# Fitting a helical minibinder to the sheet of a DUF992 protein

The site on this DUF992 domain-containing protein from Hyphomicrobiales posed a problem of mixed chemistry. Its β-strands placed small residues and a methionine among polar and charged side chains, so a binder had to cover nonpolar surface while accommodating groups that would otherwise hydrogen-bond with water.

Target sequence: MKTAFLSTLILALSTSAGFAQQPAQCRNFEATIALQMTKEGCLSQIDLCTVGTVMSNEPALSGATWLFTAHGMAETAGLPSLPKTLQSYAGTVLVTAKGGTFTTSTAGVYETESLAFSQLDKIVKGTDRFSNSTGRVIFLTGIGRQGGGFDSHARGELCVNE

Starting binder, 78 residues: SENEKMKEFYIEQLRLARSKMFEFAKKFGKPGVSDDDVEKFYKEKMKKLEEGGEDVDFRDLMKDIMDEFNDELLKDDN

Backbone model:
């Protein structure tokens, strides 16, 4: 059928173009962010935002502000065998650095008894030095502190323009 | 004042970061960087934050502190 032929042609062209266009300046990084609860600038529908300063071996991220805005939190739906102390959440991170900004879409899991969390941050938009980082992912893990906030560790890939 | 709020926020940010500075220096530190070097850096920068006055942009100061930590104590190659 004509539709199947067009689909095959599109896949072949996409494969050839994709390999030629990989960013040359993508690199792995590690960071820590000591997150504190914040109400300032918090646009969260559930009044849950955290903010912190990025400490990183990646110079482009050094001293950046990491602002997380939670959009929702629920018991883990679709996985009824999981304990009720395990909650899923979604949100957005805004990272503001010297050379630009980037925004992520966040999906994560939080365990309410241990205060442990793990989240994926997919970069959905970047400006200036980060304009080629769209699609890169950051894994953030951490644990809650008594008194509020989280100690966190990030690992990921960032594509930094000169 | 807004500047006093920023000062207090970044002092706490550096205090919370202290233990991670030791961990980062162990993992990514330049050859010969010791725990004493990290502690000295931390104390010097905490003092700089605490002594900052009304004319200090504490966001810029914290960024400079993190840049100096990266440049002075961590390996150049990420």
């Amino acid at each position: 059928m004509k539709t199947a032929f067009l689909s095959t042609l599109i896949l072949a062209l996409s494969t050839s173009a994709g390999f030629a266009q990989q960013p040359a300046q993508c690199r792995n990084f590690e960071a820590t962010i000591a997150l504190q609860m914040t109400k300032e600038g918090c646009l969260s529908q559930i009044d849950l935002c955290t903010v912190g300063t990025v400490m990183s071996n990646e110079p482009a991220l050094s001293g950046a502000t990491w602002l997380f805005t939670a959009h929702g939190m629920a018991e883990t739906a679709g996985l009824p065998s999981l304990p009720k102390t395990l909650q899923s959440y979604a949100g957005t991170v805004l990272v503001t650095a010297k050379g630009g900004t980037f925004t992520t879409s966040t999906a994560g899991v939080y365990e309410t008894e241990s205060l442990a969390f793990s989240q994926l941050d997919k970069i959905v938009k970047g400006t200036d030095r980060f304009s080629n980082s769209t699609g890169r992912v950051i894994f953030l893990t951490g644990i809650g502190r008594q008194g509020g906030g989280f100690d966190s560790h990030a690992r990921g890939e960032l594509c930094v323009n000169e | 004042s807004e500047n006093e709020k920023m000062k207090e926020f970044y002092i706490e940010q550096l205090r919370l970061a202290r233990s991670k500075m030791f961990e980062f220096a162990k993992k990514f530190g330049k050859p010969g960087v010791s725990d004493d070097d990290v502690e000295k850096f931390y104390k010097e920068k905490m003092k700089k934050l605490e002594e900052g006055g009304e004319d200090v942009d504490f966001r810029d100061l914290m960024k400079d502190i993190m840049d100096e930590f990266n440049d002075e104590l961590l390996k150049d190659d990420n």

All structures and binding effects described here were predicted by computation, and none was measured. Each mutant was made from the best design so far and compared with it.

## 1. Glu12 to Met, Leu14 to Phe, Lys63 to Tyr

Together, these changes were predicted to be very harmful. The binder sat differently: its residue 63 left target Gly63 for target Phe139 and Arg155, while Met12 met target Ala116. Position 14 made no lasting contact in either form. No single change could be blamed for the shift.

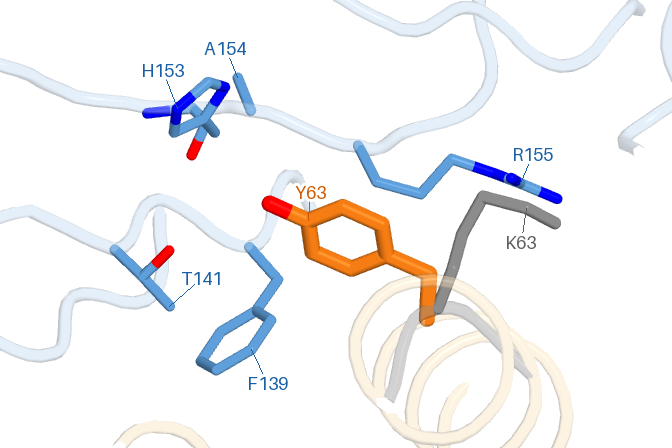
Lys63 (gray) to Tyr (orange), with the old binder overlaid on the new pose and target residues including Phe139 and Arg155 in blue. These views use one predicted model apiece and draw its polar contacts as dashes; a bond that most other predictions lack is treated as absent in the text.

## 2. Asp67 to His, Asn78 to Gln

This mutant was predicted to bind more tightly, and both changes were carried forward. Like the aspartate before it, His67 hydrogen-bonded to target Ser62, and it also rested against that residue. Gln78 lay against target Asn57, giving up the asparagine's hydrogen bonds to Asn57 and Glu58. Binder Met66 also lost its backbone bond to target Ser62, so the contacts did not readily explain the gain.

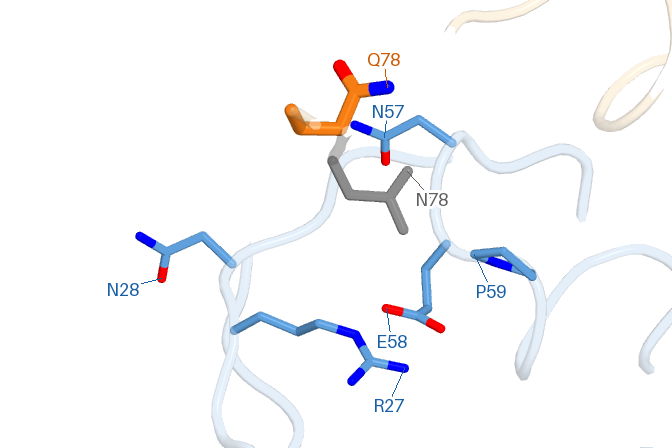
Asn78 to Gln, with target Arg27, Asn57 and Glu58.

## 3. Lys20 to His, Phe28 to Leu, Met62 to Leu

Much weaker binding was predicted for this combination, which could not be placed reliably on the target. Lys20 had touched target Thr32, Phe28 had covered target Glu30 and Asn57, and Met62 had met target Thr53. The replacements may have lacked the reach to do the same.

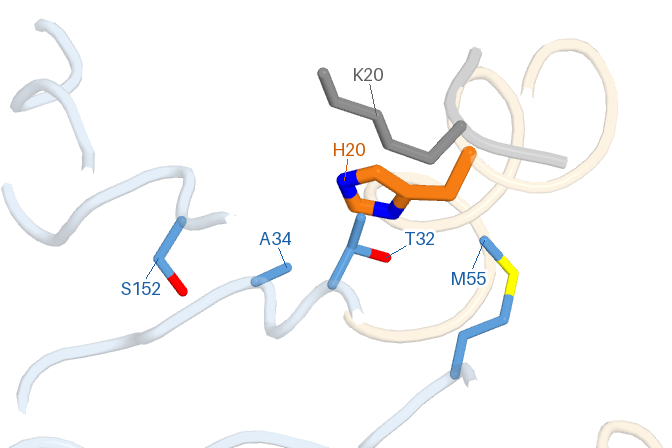
Lys20 to His, overlaid on the earlier pose near target Thr32 and Met55.

## 4. Tyr10 to Ile, Phe24 to Ser, Leu74 to Lys

These changes were predicted to be severely harmful, leaving the binder's position uncertain. Phe24 had spanned target Glu30, Ala31, Thr32, Met55 and Ser56, whereas Tyr10 and Leu74 had only grazed the target. Losing that broad ring was the likeliest cause, though it was not tested alone.

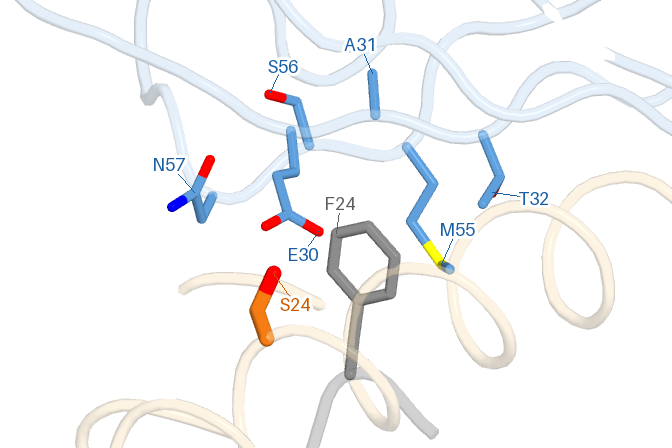
Phe24 to Ser, overlaid on the earlier pose near target Glu30, Thr32 and Met55.

## 5. Met21 to Phe, Phe24 to His, Met62 to His

The mutant was predicted to bind far more weakly, and no dependable complex emerged. Binder Met21 and Phe24 had shared target Met55, with Met62 on target Thr53. Swapping flexible methionines for rigid rings, and a phenyl for a polar imidazole, may have spoiled this largely nonpolar fit.

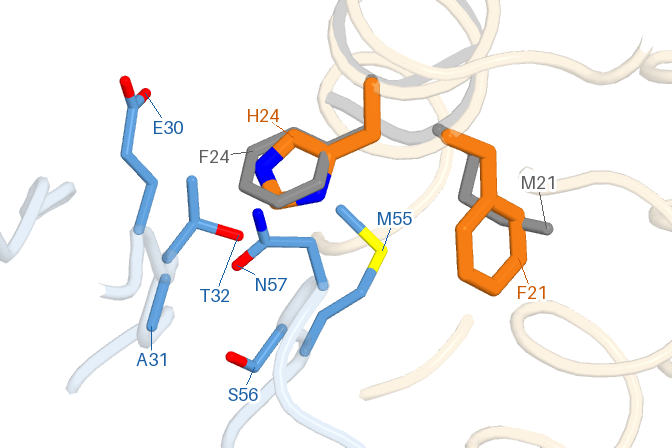
Phe24 to His and Met21 to Phe, overlaid on the earlier pose near target Thr32 and Met55.

## 6. Gln13 to Tyr, Lys20 to Phe, Met66 to Ser

The prediction was strongly harmful, with no settled binding arrangement. Gln13 had hydrogen-bonded to the target backbone at Ala34 and Thr53, a pattern tyrosine probably could not reproduce. Lys20 had met target Thr32 and Met66 had covered target Met55, Ser62 and Gly63, so those changes could also have contributed.

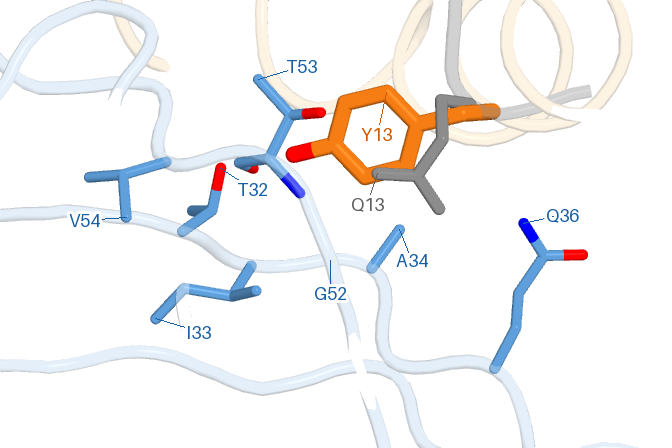
Gln13 to Tyr, overlaid on the earlier pose near target Ala34, Gly52 and Thr53.

## 7. Glu12 to Arg

This change alone was predicted to weaken binding greatly, and the mutant had no reliable placement. Glu12 had only brushed target Gln36. Reversing the charge may have mattered, but the contacts did not explain so large an effect.

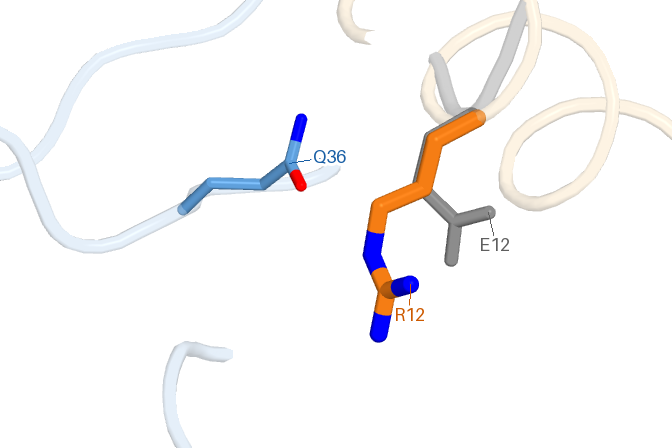
Glu12 to Arg, overlaid on the earlier pose near target Gln36.

## 8. Leu16 to Val, Phe24 to Asn, Met66 to Leu

Predicted binding fell steeply with these changes, and the complex became uncertain. Leu16 had rested on target Ala34, Gln36 and Arg145, while Phe24 and Met66 had both touched target Met55. The shorter valine and polar asparagine plausibly left much of that surface uncovered.

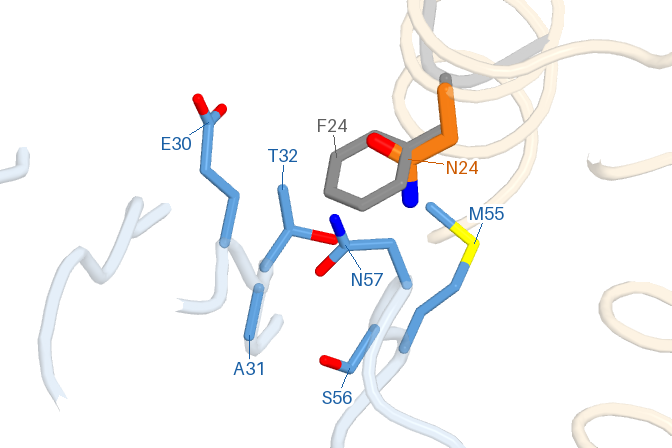
Phe24 to Asn, overlaid on the earlier pose near target Ala31, Thr32 and Met55.

## 9. Phe9 to Asp

On its own, aspartate at position 9 was predicted to be very harmful. Phe9 had lain against target Gln36 and Val51, but Asp9 scarcely reached Gln36. Binder Gln13 also lost its hydrogen bonds to the target backbone, suggesting that the ring had helped seat this part of the first helix. New contacts, including a salt bridge from binder Arg59 to target Glu40, did not compensate.

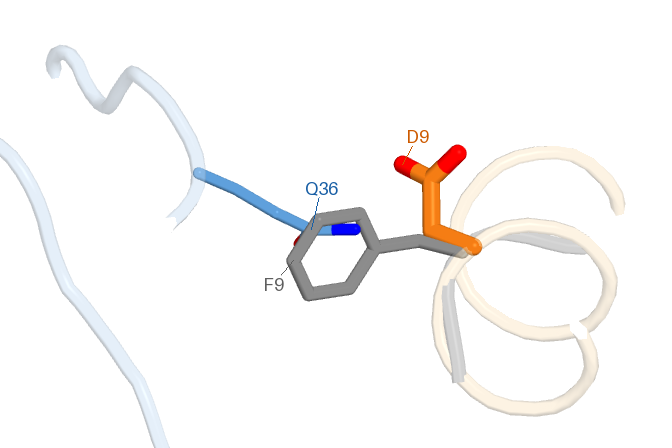
Phe9 to Asp near target Gln36, with the old binder overlaid on the new pose.

## 10. Leu16 to Ser, Gln78 to Leu

With this pair, the design was predicted to bind much more weakly. Leucine's packing against target Ala34, Gln36 and Arg145 gave way to faint serine contacts with Ala34 and Asp151, and binder residue 78 left target Asn57. Elsewhere, Phe24 lost target Thr32 and His67 lost its hydrogen bond to target Ser62, suggesting a wider loosening.

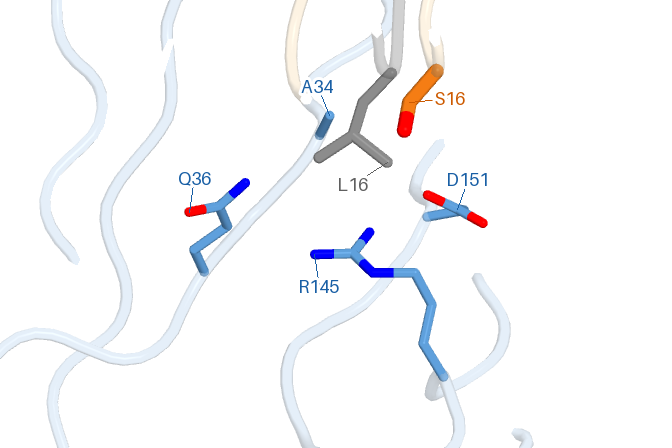
Leu16 to Ser, with target Ala34, Gln36, Arg145 and Asp151.

## 11. Arg18 to Tyr, Gln78 to Asn

The two changes were predicted to do considerable harm, and no trustworthy placement was found. Arg18 had made no stable target contact. Gln78 had touched target Asn57, but asparagine merely restored the starting residue, so the contacts offered no clear explanation.

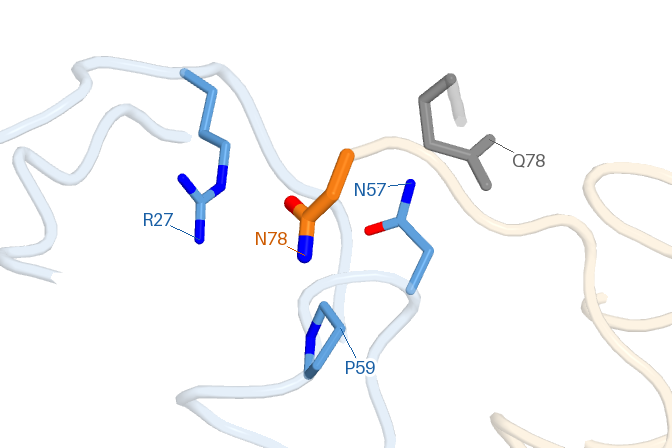
Gln78 to Asn, overlaid on the earlier pose near target Arg27, Asn57 and Pro59.

## 12. Lys63 to His

This single change was predicted to be helpful and was kept. His63 retained the lysine's contact with target Gly63 and also reached target Lys98. A mostly neutral ring probably suited that positive neighbor better than another lysine did.

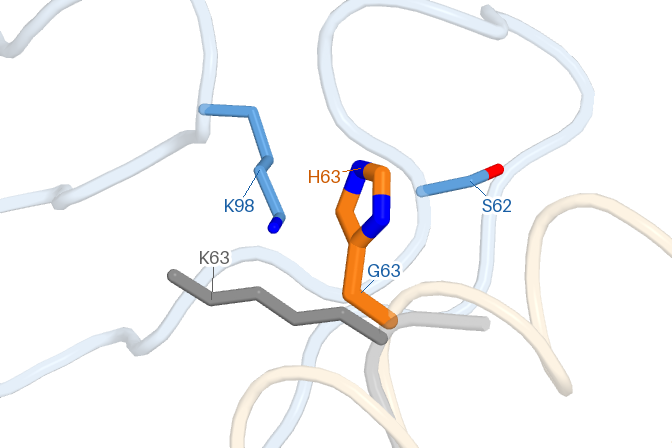
Lys63 to His, with target Ser62, Gly63 and Lys98.

## 13. His63 to Tyr, His67 to Asp, Asp77 to Asn

Tighter binding was predicted for this mutant, which became the best design so far. Tyr63 kept target Gly63 and Lys98, added Ala97, and hydrogen-bonded to the backbone of Thr96. Where Asp77 had only grazed target Arg27, Asn77 touched target Asn57 and bonded to the backbone of Asn28, perhaps because an amide can donate a hydrogen bond. Asp67 kept only light contact with target Ser62 and its surroundings.

The gains at binder positions 63 and 77 plausibly outweighed that loss, though neither was isolated. Tyr63 had also appeared in the first mutant, but with different companion changes and in another pose.

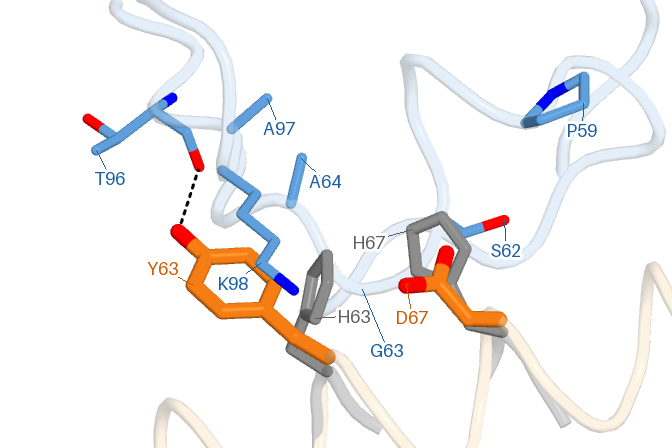
His63 to Tyr and His67 to Asp, with target Ser62, Gly63, Thr96, Ala97 and Lys98.

## 14. Phe9 to Glu, Lys27 to Leu

This pair was predicted to be highly harmful. Glu9 lost the ring's packing on target Gln36 and Val51 and brought a negative charge near target Glu40. Leu27 gave up the lysine's salt bridge to target Glu30. Either change could have contributed, and the first echoed the result with Asp9.

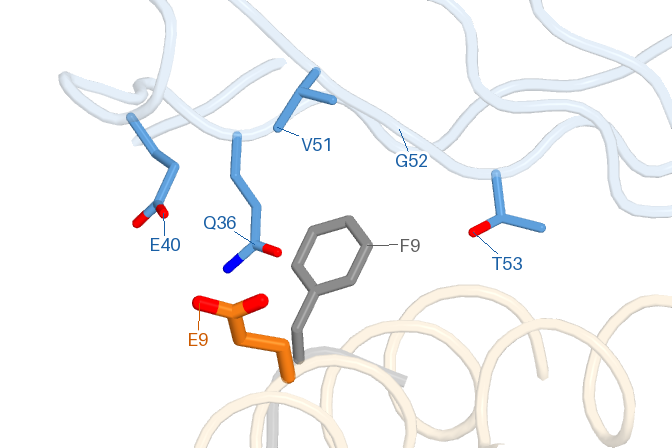
Phe9 to Glu, with target Gln36, Glu40 and Val51.

## 15. Leu16 to Phe, Met21 to Val

Binding was predicted to be far weaker, with no well-defined complex. Phenylalanine may have crowded the space that leucine filled beside target Ala34, Gln36 and Arg145, while valine may have fallen short of target Met55.

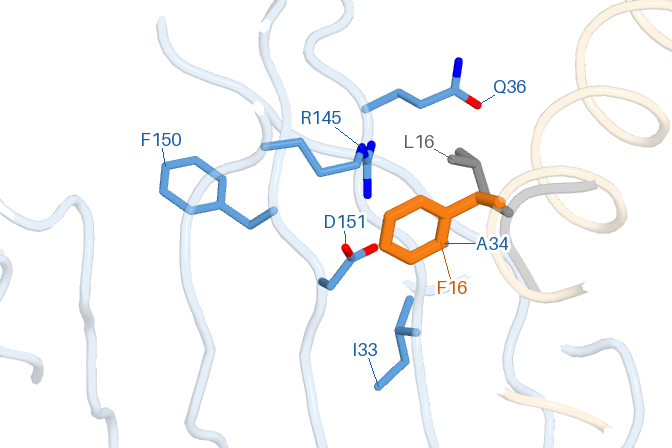
Leu16 to Phe, overlaid on the earlier pose near target Ala34, Gln36 and Arg145.

## 16. Gln13 to Val, Leu74 to Ile

These changes were predicted to be very harmful, and the binder's placement was unresolved. Valine's side chain could not make the glutamine's hydrogen bonds to target Ala34, Gln36 and Thr53. That seemed a likelier cause than reshaping Leu74, which had touched target Asn57.

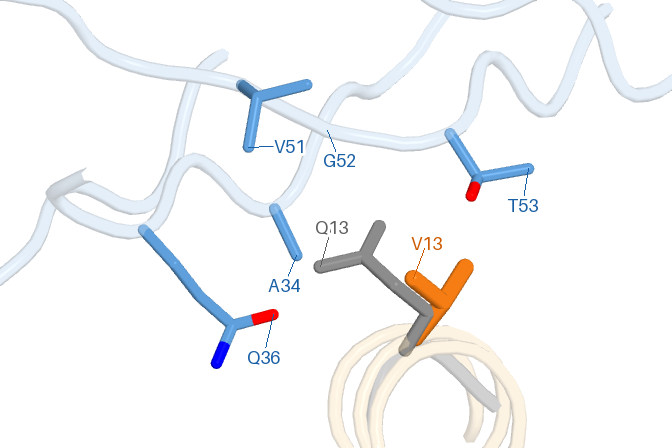
Gln13 to Val, overlaid on the earlier pose near target Ala34, Gln36 and Thr53.

## 17. Gln13 to Tyr, Phe24 to Thr

The mutant was predicted to bind much more weakly and could not be positioned with confidence. It lost both the amide bonded to the target's strands and the ring covering target Thr32 and Met55. Their separate shares in the outcome remained unknown.

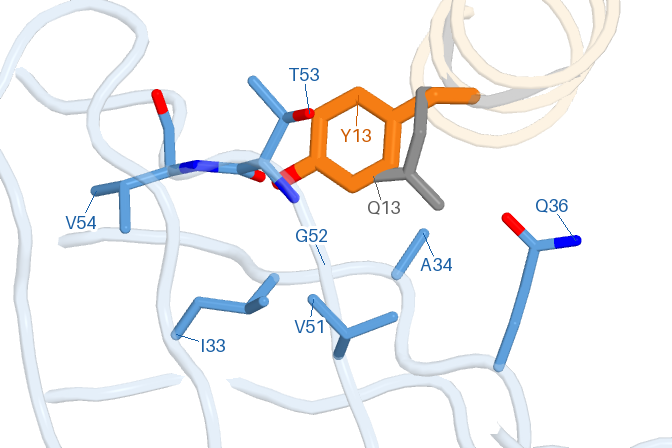
Gln13 to Tyr, overlaid on the earlier pose near target Ala34, Val51 and Thr53.

## The final design and the target's preferences

Mutant 13 was the best overall, with a confidently modelled interface and much tighter predicted binding than the start. Its net changes were Lys63 to Tyr, Asp77 to Asn and Asn78 to Gln, position 67 having returned to aspartate.

Final sequence: SENEKMKEFYIEQLRLARSKMFEFAKKFGKPGVSDDDVEKFYKEKMKKLEEGGEDVDFRDLMYDIMDEFNDELLKDNQ

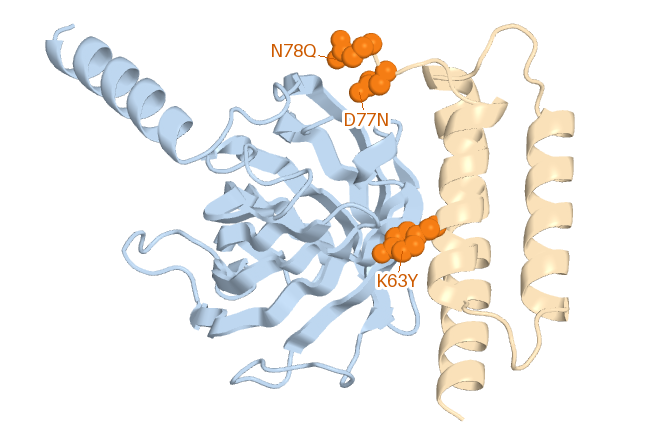
The final complex, with the target pale blue, the binder pale orange and side chains that differ from the start as orange spheres.

On the binder's first helix, the predictions favored aromatic rings at 9 and 24, a medium-sized nonpolar leucine at 16, and a glutamine at 13 bonding to the target backbone. Binder Met21, Met66 and Phe69 joined Phe24 around target Met55, and Lys27 paired with target Glu30. Of these binder positions, only 9 was changed alone.

Toward the binder's C-terminus, the predictions favored a neutral, polar ring at 63 beside target Lys98 and, less certainly, amides at 77 and 78. They disfavored acids at 9, arginine at 12, and combinations that replaced Gln13, resized Leu16 or put a smaller polar residue in place of Phe24.